Side-chain replacements in a minibinder against a blue copper domain protein

The starting design was a 77-residue helical minibinder whose second and third helices lay against the loops of its target, a blue (type 1) copper domain-containing protein from unclassified Euryarchaeota. All structures and effects on binding were computed, not measured.

Target sequence, possibly one domain of the protein: MAGVGALLYRASTGSANIQVSISSYSFSPSNLTVKAGTTVRWVNFDTVGHTVTFGAHDDMGSGMDSGLMGHMGTFSAAFTEPGAYAYHCDPHPYMTGTVVVTG

Starting design: GIRKEFLELRKEALRKAARTKSREERRAIFRQLFNFYSAYYYYILKGRKSSRRKRREMRRAFREDARRFRRFLRRLA

Here is the predicted structure of the unmutated complex.
């Protein structure tokens, strides 16, 4: 697993290639495939807060974590290394997703 | 506290579910209650073992879930 290759990155306006929507306690799309170098932007349309947290629920701080995103909050990450990067919402862990990065 | 707020709102939700004649409305109540349980359950179990930052996040998330659920219940009548 190339965990260090996925970089936390502030969204640059207009440069995000792919958006994942957060609504109704779910990520859409929940399974996303992108090429290495792609920036993915999450946008929270729910009125409750959600996180984009990579790694296991029990694994404090080993992966990227957006922190709590309020309504219309955003989080962006650039994925530079091929691999499968599972994530979840911390307070709502049944909300899961995966970013599959190809070369 | 959080436990008292959880128990009170759960009680309110169950009362509304018992009174409604609509199956669709009852299902919506239970779906929202599930999300509320999840936030509470993780706060109780994971929050106490988590960093100070994470505990604050989960507490805030619970309060937001509770607020959303309360608004939902009020709309039902």
């Amino acid at each position: 697993m190339a965990g260090v290759g996925a970089l936390l990155y502030r969204a640059s306006t207009g440069s995000a290639n792919i958006q994942v929507s957060i609504s109704s306690y779910s990520f859409s799309p929940s399974n996303l495939t992108v090429k290495a170098g792609t920036t993915v932007r999450w946008v929270n349309f729910d009125t409750v807060g959600h996180t984009v947290t990579f790694g296991a629920h029990d694994d404090m701080g080993s992966g990227m974590d957006s922190g709590l995103m309020g309504h219309m909050g955003t989080f962006s990450a650039a994925f530079t290394e091929p691999g499968a990067y599972a994530y979840h919402c911390d307070p709502h862990p049944y909300m899961t997703g995966t970013v599959v990065v190809t070369g | 506290g959080i436990r008292k707020e959880f128990l009170e709102l759960r009680k309110e939700a169950l009362r509304k579910a018992a009174r409604t004649k609509s199956r669709e409305e009852r299902r919506a109540i239970f779906r929202q209650l599930f999300n509320f349980y999840s936030a509470y359950y993780y706060y109780i179990l994971k929050g106490r073992k988590s960093s100070r930052r994470k505990r604050r996040e989960m507490r805030r998330a619970f309060r937001e879930d509770a607020r959303r659920f309360r608004r939902f219940l009020r709309r039902l009548a």

On binder helix 2, Phe34, Asn35 and Ser38 met target Tyr94, Tyr42 rested on target Pro93, and Lys46 paired with target Asp58. On helix 3, Lys54 formed salt bridges with target Asp65 and Asp90, while Glu57, Arg60 and Ala61 surrounded target Leu68. Binder Glu64, Asp65 and Arg68 covered target Val48, and this Asp65 also hydrogen-bonded to target Tyr25 and His92. Each round altered the working design, meaning the best binder up to that point.

In round 1, asparagine in place of Tyr42 was predicted to impair binding. The tyrosine had lain against target Pro93, whereas the variant could not be placed reliably on the target. A small polar amide is presumably a poor substitute for a broad ring beside proline.

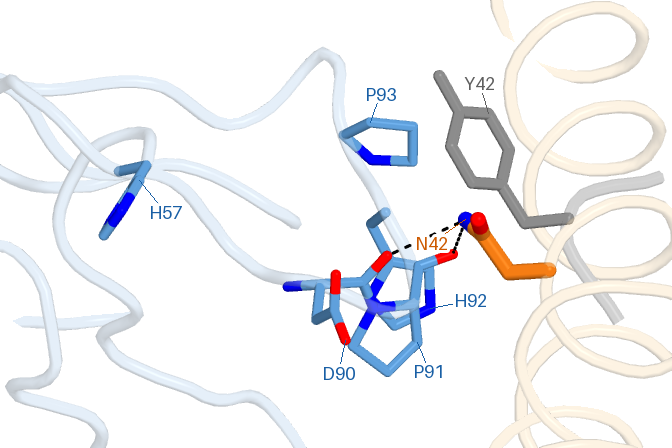
Asparagine (orange) in place of binder Tyr42 (gray), with target residues including Pro91 and Pro93 in blue. Only one of the repeated predictions is pictured each time, with dashes for its possible hydrogen bonds; the description keeps to bonds found in a majority of the models.

Round 2 put leucine in place of both Ala39 and Tyr42, and tyrosine in place of Met58; this variant was computed to bind more weakly than the working design. Ala39 and Met58 had only grazed the target loop around Pro91. No dependable arrangement emerged, so crowding by the larger side chains could not be distinguished from loss of the Tyr42 ring.

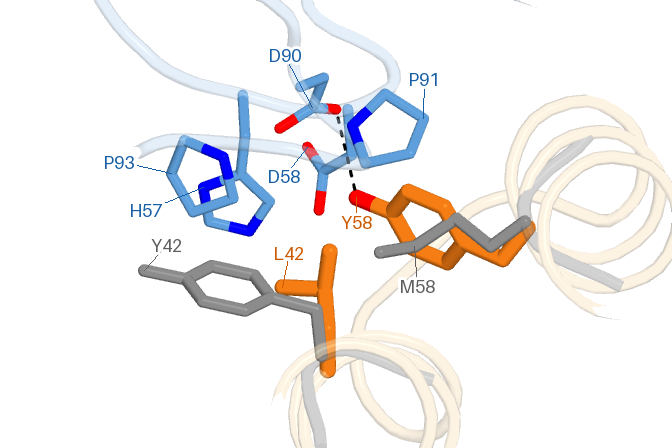
Leucine in place of Tyr42 and tyrosine in place of Met58, near target Asp90, Pro91 and Pro93.

Modeling in round 3 suggested that alanine in place of both Ser38 and Lys54, with phenylalanine in place of Tyr42, loosened binding. Ser38 had touched target Tyr94, and Lys54 had engaged target Met60, Asp65 and Asp90. Alanine cannot form salt bridges, but the variant's position was uncertain and no single replacement could be blamed. The starting design remained in use.

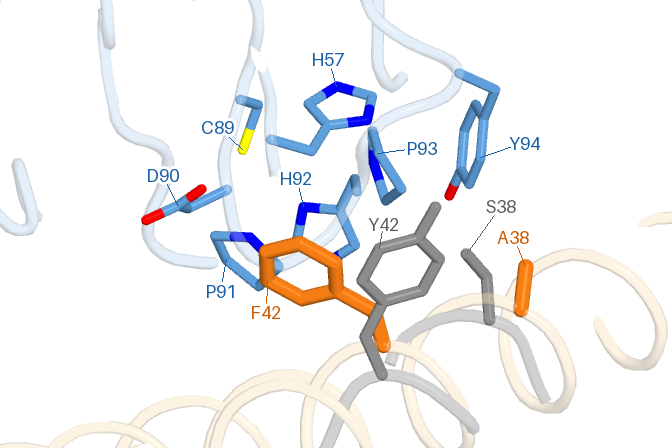
Phenylalanine in place of Tyr42 and alanine in place of Ser38, overlaid on the earlier pose beside target Pro91, Pro93 and Tyr94.

In round 4, alanine in place of Arg68 boosted predicted binding, and the variant became the working design. The arginine had paired with target Asp46 and leaned on Val48, while alanine only brushed target Thr47 and Val48. Lost contacts do not explain a gain, though an exposed salt bridge may repay little of the cost of immobilizing a long side chain.

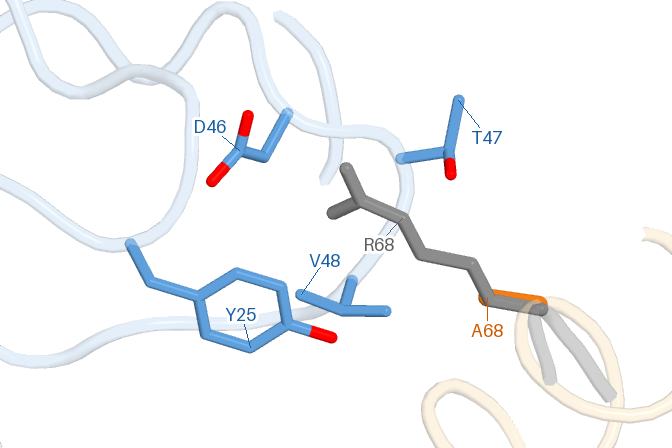
Alanine in place of Arg68, with target Asp46, Thr47 and Val48.

Against this working design, the round 5 variant, with glutamine in place of Arg60, was predicted to be about as good a binder and was not kept. Both side chains lay against target Leu68, suggesting that this contact depended on their carbon stems more than on charge. Binder Glu57 also came close to the like-charged target Asp65.

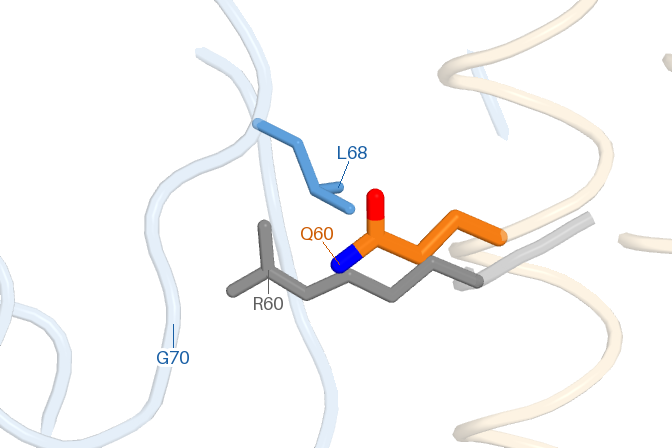
Glutamine in place of Arg60, with target Leu68 and Gly70.

With glutamine in place of Glu57 in round 6, computed affinity was essentially preserved, and the working design stood. Glutamine retained the contacts with target Gly67 and Leu68, including the hydrogen bond to the Leu68 backbone, so a negative charge appeared unnecessary. Binder Arg71 gained a hydrogen bond to target Thr47 without evident net benefit.

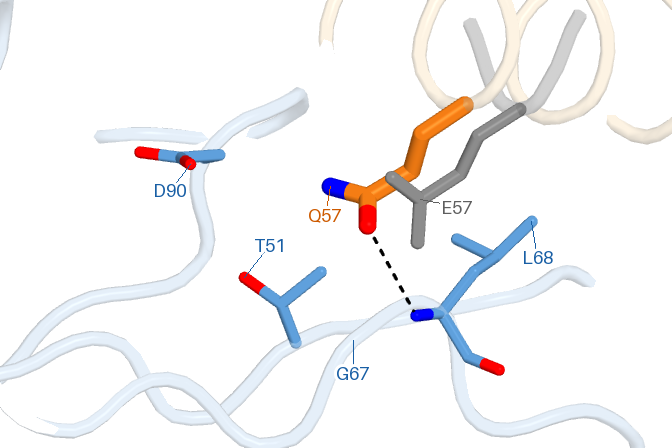
Glutamine in place of Glu57, with target Gly67, Leu68 and Asp90.

In round 7, methionine in place of Phe34 and asparagine in place of both Lys46 and Glu57 made no appreciable difference to predicted binding, and none was adopted. Methionine still met target Tyr94, but neither asparagine held a contact, and binder Asn35 lost its hold on both target tyrosines. New hydrogen bonds from binder Ala39 and Tyr43 to the backbones of target Pro91 and Gly49, respectively, may have compensated.

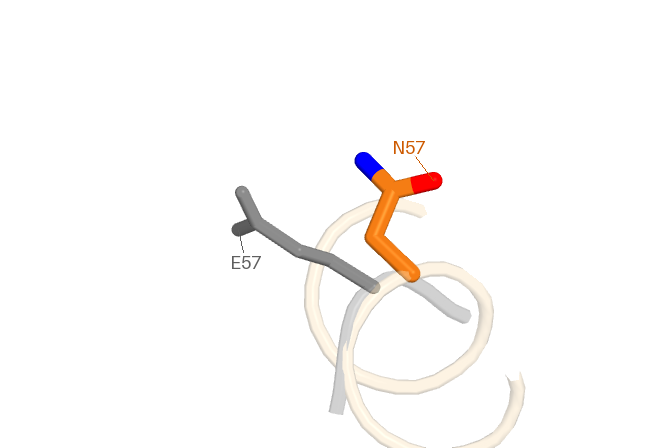
Asparagine in place of Glu57, with the old binder overlaid on the new pose and no target residue near enough to draw.

The round 8 variant, with phenylalanine in place of Tyr42, bound more weakly than the working design in the prediction. Both rings rested on target Asp90 and Pro91, so the contacts left the loss unexplained. The replacement removed only a hydroxyl, which may suit the polar surroundings of that aspartate.

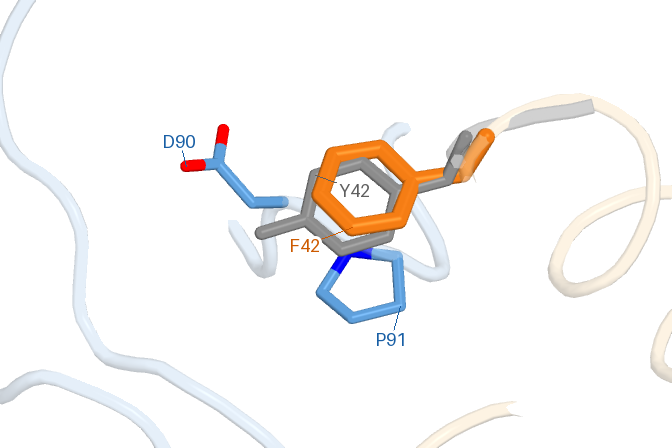
Phenylalanine in place of Tyr42, with target Asp90 and Pro91.

The modeled complex in round 9 suggested that glutamine in place of Asn35 left binding about the same, and asparagine was retained. Asparagine had touched target Tyr25 and hydrogen-bonded to Tyr94; the longer amide lay on target His92 and Tyr94 and bonded to the latter's backbone. The binder shifted, bringing its Arg31 onto target Tyr94 but separating its Lys54 from target Asp65, apparently an even exchange.

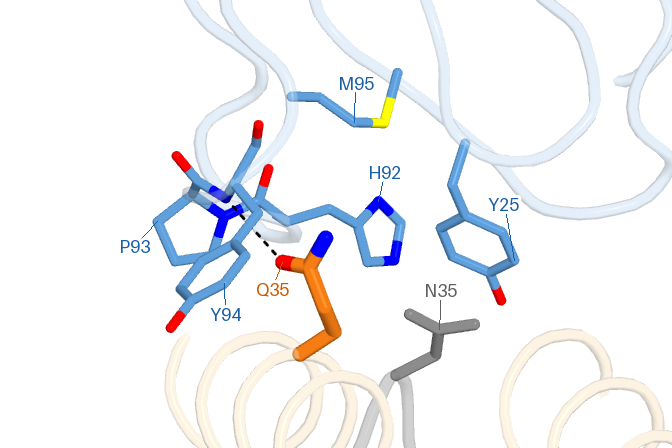
Glutamine in place of Asn35, with target Tyr25, His92 and Tyr94.

In round 10, serine in place of Asn35 reduced predicted binding. Serine kept both the contact with target Tyr25 and the hydrogen bond to Tyr94, so no lost interaction accounted for the result. Together with the glutamine variant, it suggested that an amide filled this site better than a short hydroxyl side chain.

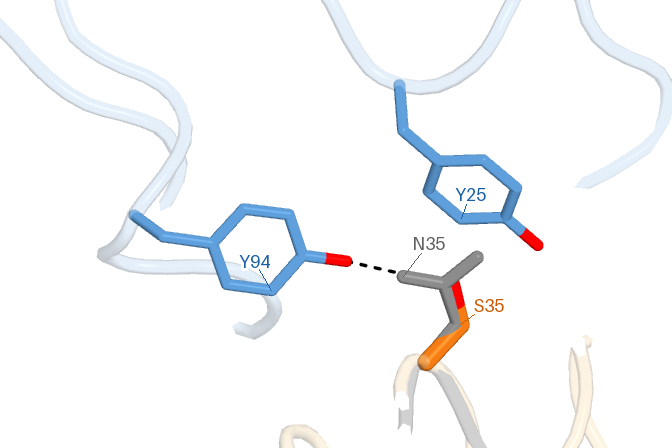
Serine in place of Asn35, with target Tyr25 and Tyr94.

Compared with the working design, the round 11 variant, with serine in place of binder Asp65, was expected to be the weaker binder. Aspartate had pressed against target Val48 and hydrogen-bonded to His92, whereas serine only skimmed Val48. It probably lacked the reach and the strong hydrogen-bond acceptors of a carboxylate.

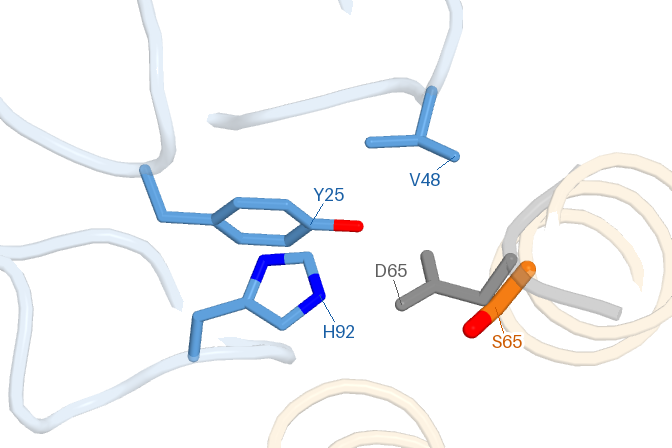
Serine in place of binder Asp65, with target Tyr25, Val48 and His92.

With lysine in place of Arg10 in round 12, computed affinity climbed, and the replacement was carried forward. Neither residue at this helix 1 position made lasting contact with the target. Elsewhere, binder Tyr43 settled on target Pro91, while Lys54 lost its bridge to target Asp65 and Glu57 its bond to target Leu68. These mixed changes offered no clear reason for the gain.

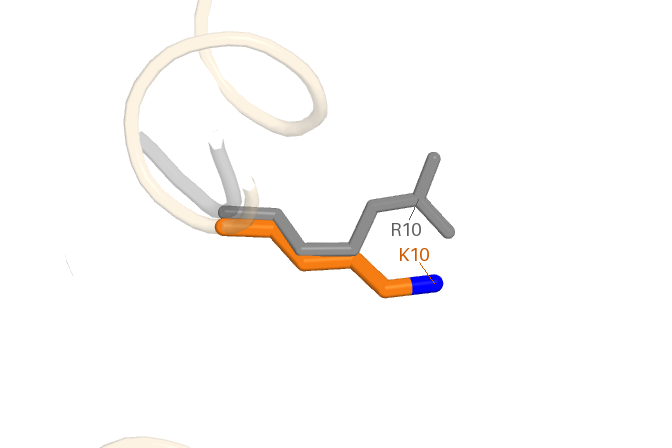
Lysine in place of Arg10, with no target residue close enough to show.

In round 13, alanine in place of Met58 was predicted to improve binding, and it joined the working design. Neither side chain steadily touched the target, but neighboring Lys54 and Glu57 recovered the interactions lost in the previous round, and binder Tyr43 left target Pro91. Alanine is small and favors helices, so it may have helped helix 3 seat itself.

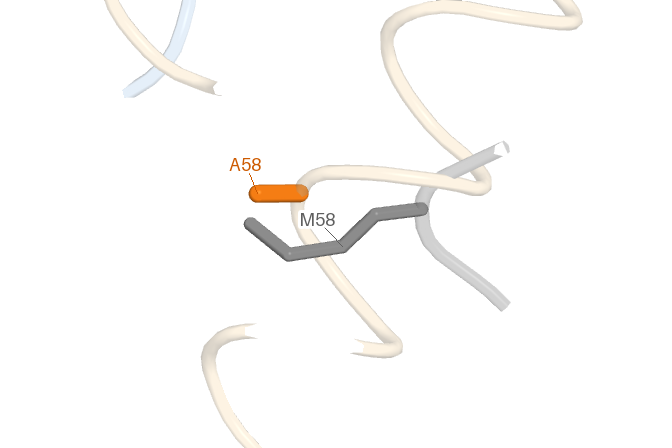
Alanine in place of Met58, with no target residue within drawing range.

The round 14 variant, with serine in place of Thr20, was computed to bind less tightly than the working design. This binder loop position stayed off the interface, yet the pose moved. Binder Asn35 lost its hydrogen bond to target Tyr94, Ser38 left the same ring, and Lys54 parted from target Asp65. New contacts from binder Arg31, Ala39 and Tyr43 apparently did not make up the difference, and the link to the loop remained unclear.

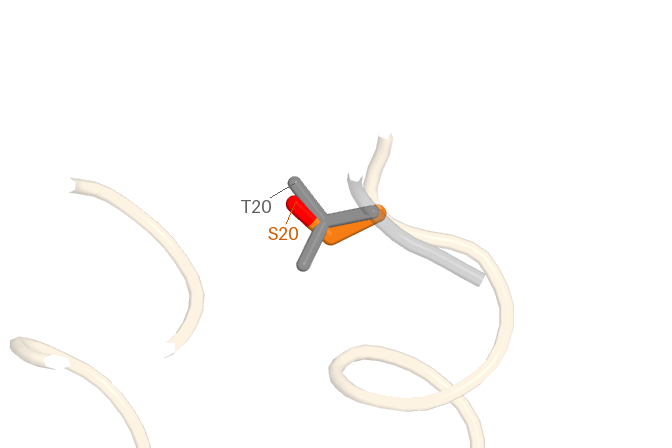
Serine in place of Thr20, with the old binder overlaid on the new pose and no target residue nearby.

Modeling in round 15 indicated that arginine in place of Ala18 did not appreciably change binding, so alanine stayed. Neither residue engaged the target, consistent with a helix 1 position that had room for a long, charged side chain.

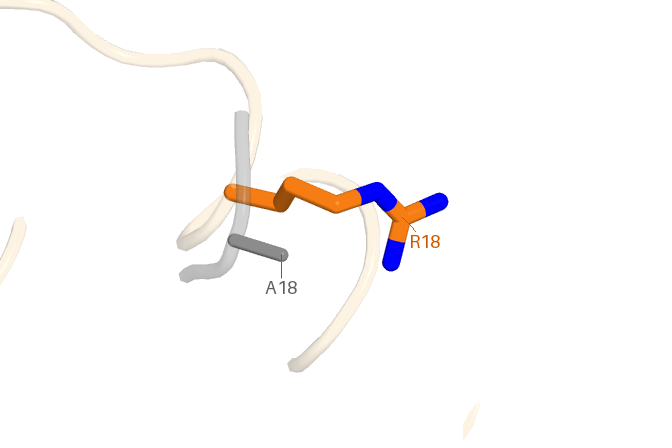
Arginine in place of Ala18, with no target residue near enough to appear.

In round 16, tyrosine in place of Phe30, glutamate in place of Arg59 and leucine in place of Phe69 together boosted predicted binding, and all were adopted. None of these positions held a target contact before or after. However, binder Glu64 gained contact with target Val48, and binder Asp65 regained its hydrogen bond to target Tyr25. An adjustment in helix packing was a plausible cause, although no individual replacement could be credited.

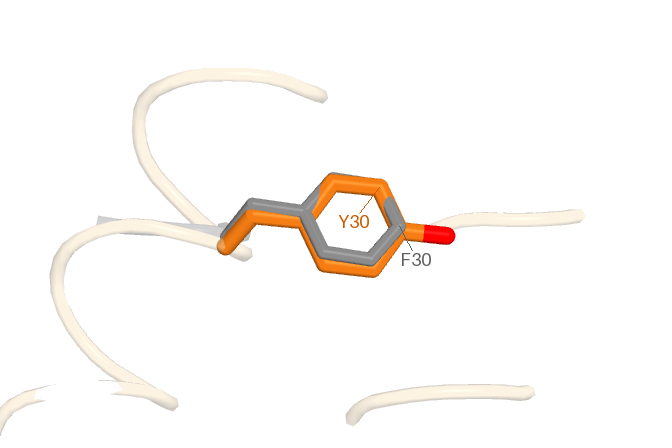
Tyrosine in place of Phe30, with no target residue close enough to draw.

Relative to that design, the round 17 variant, with methionine in place of binder Asp65, was predicted to be a far weaker binder. Aspartate had hydrogen-bonded to target Tyr25 and His92 while touching Val48; with methionine, no trustworthy binding geometry was found. As with serine, the likely problem was the absence of a compact carboxylate to satisfy these polar partners.

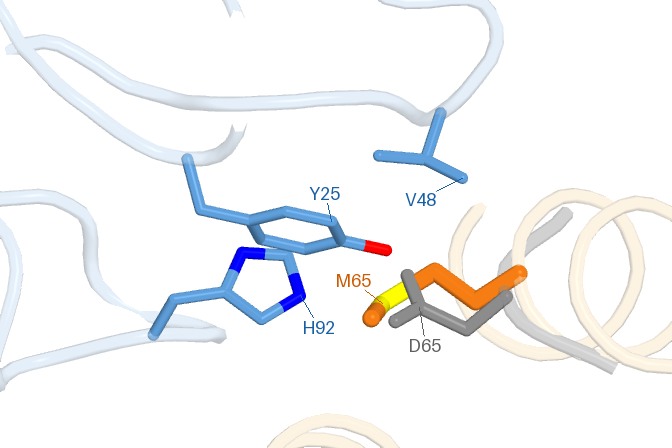
Methionine in place of binder Asp65, overlaid on the earlier pose beside target Tyr25, Val48 and His92.

With leucine in place of Gln32, tryptophan in place of Tyr42 and tyrosine in place of Arg71 in round 18, computed affinity slipped. Tryptophan covered target Asp90 and Pro91 as tyrosine had, binder position 32 lost a marginal contact with target Tyr25, and position 71 remained unengaged. The larger ring found no new partner, but the contacts did not identify the source of the loss.

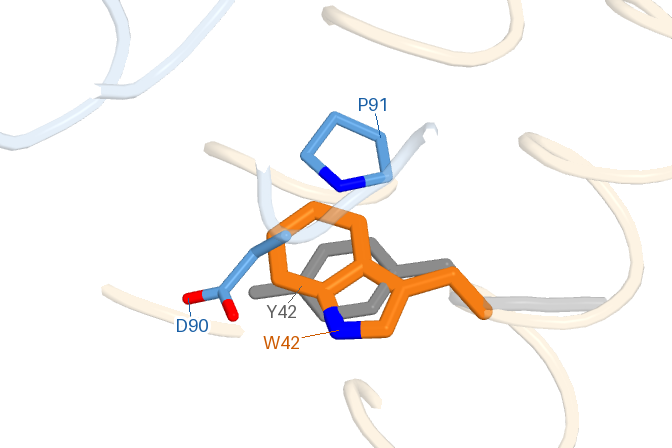
Tryptophan in place of Tyr42, with target Asp90 and Pro91.

In round 19, methionine in place of Gln32, glycine in place of Ser38 and histidine in place of Tyr42 were predicted to impair binding severely. Ser38 had hydrogen-bonded to the backbone of target Pro91 and touched Tyr94, while Tyr42 covered the same target loop. The variant had no well-defined placement. Glycine removes the hydroxyl and tends to destabilize helices, which may have compounded the loss of tyrosine, but the effects were not separated.

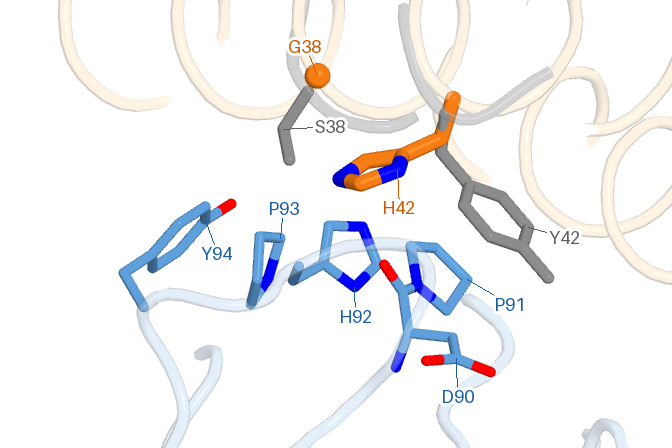
Glycine in place of Ser38 and histidine in place of Tyr42, overlaid on the earlier pose beside target Asp90, Pro91 and Tyr94.

The best design was that of round 16, which differed from the start by carrying Lys10, Tyr30, Ala58, Glu59, Ala68 and Leu69. Its interface was modeled with confidence, and its predicted binding was far better than that of the starting design.

Final design: GIRKEFLELKKEALRKAARTKSREERRAIYRQLFNFYSAYYYYILKGRKSSRRKRREAERAFREDARALRRFLRRLA

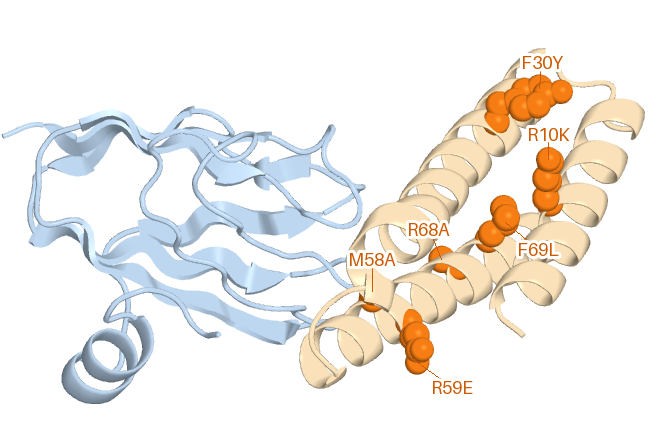
The final complex, with the target in pale blue, the binder in pale orange and side chains that differ from the start as orange spheres.

Overall, the predictions favored a binder that laid two helices across the target loops. The clearest preferences were for aspartate at binder position 65, bonded to target Tyr25 and His92, and tyrosine at 42, over target Asp90 and Pro91. Around target Tyr94, they favored an amide at binder position 35, accompanied by a hydrophobic residue at 34 and serine at 38, although the latter two were never changed alone. Target Leu68 was covered by binder Ala61 and by long side chains at 57 and 60, either of which could be neutral. Binder Lys54, paired with target Asp65, and Glu64, against target Val48 and Gly49, completed the interface.

The predicted gains came from outside these main contacts, through alanine at binder positions 58 and 68 and through replacements that did not touch the target. The predictions argued against replacing binder Asp65 or Tyr42, even with another aromatic residue in the latter case, and against shortening Asn35 or the loop residue Thr20 to serine.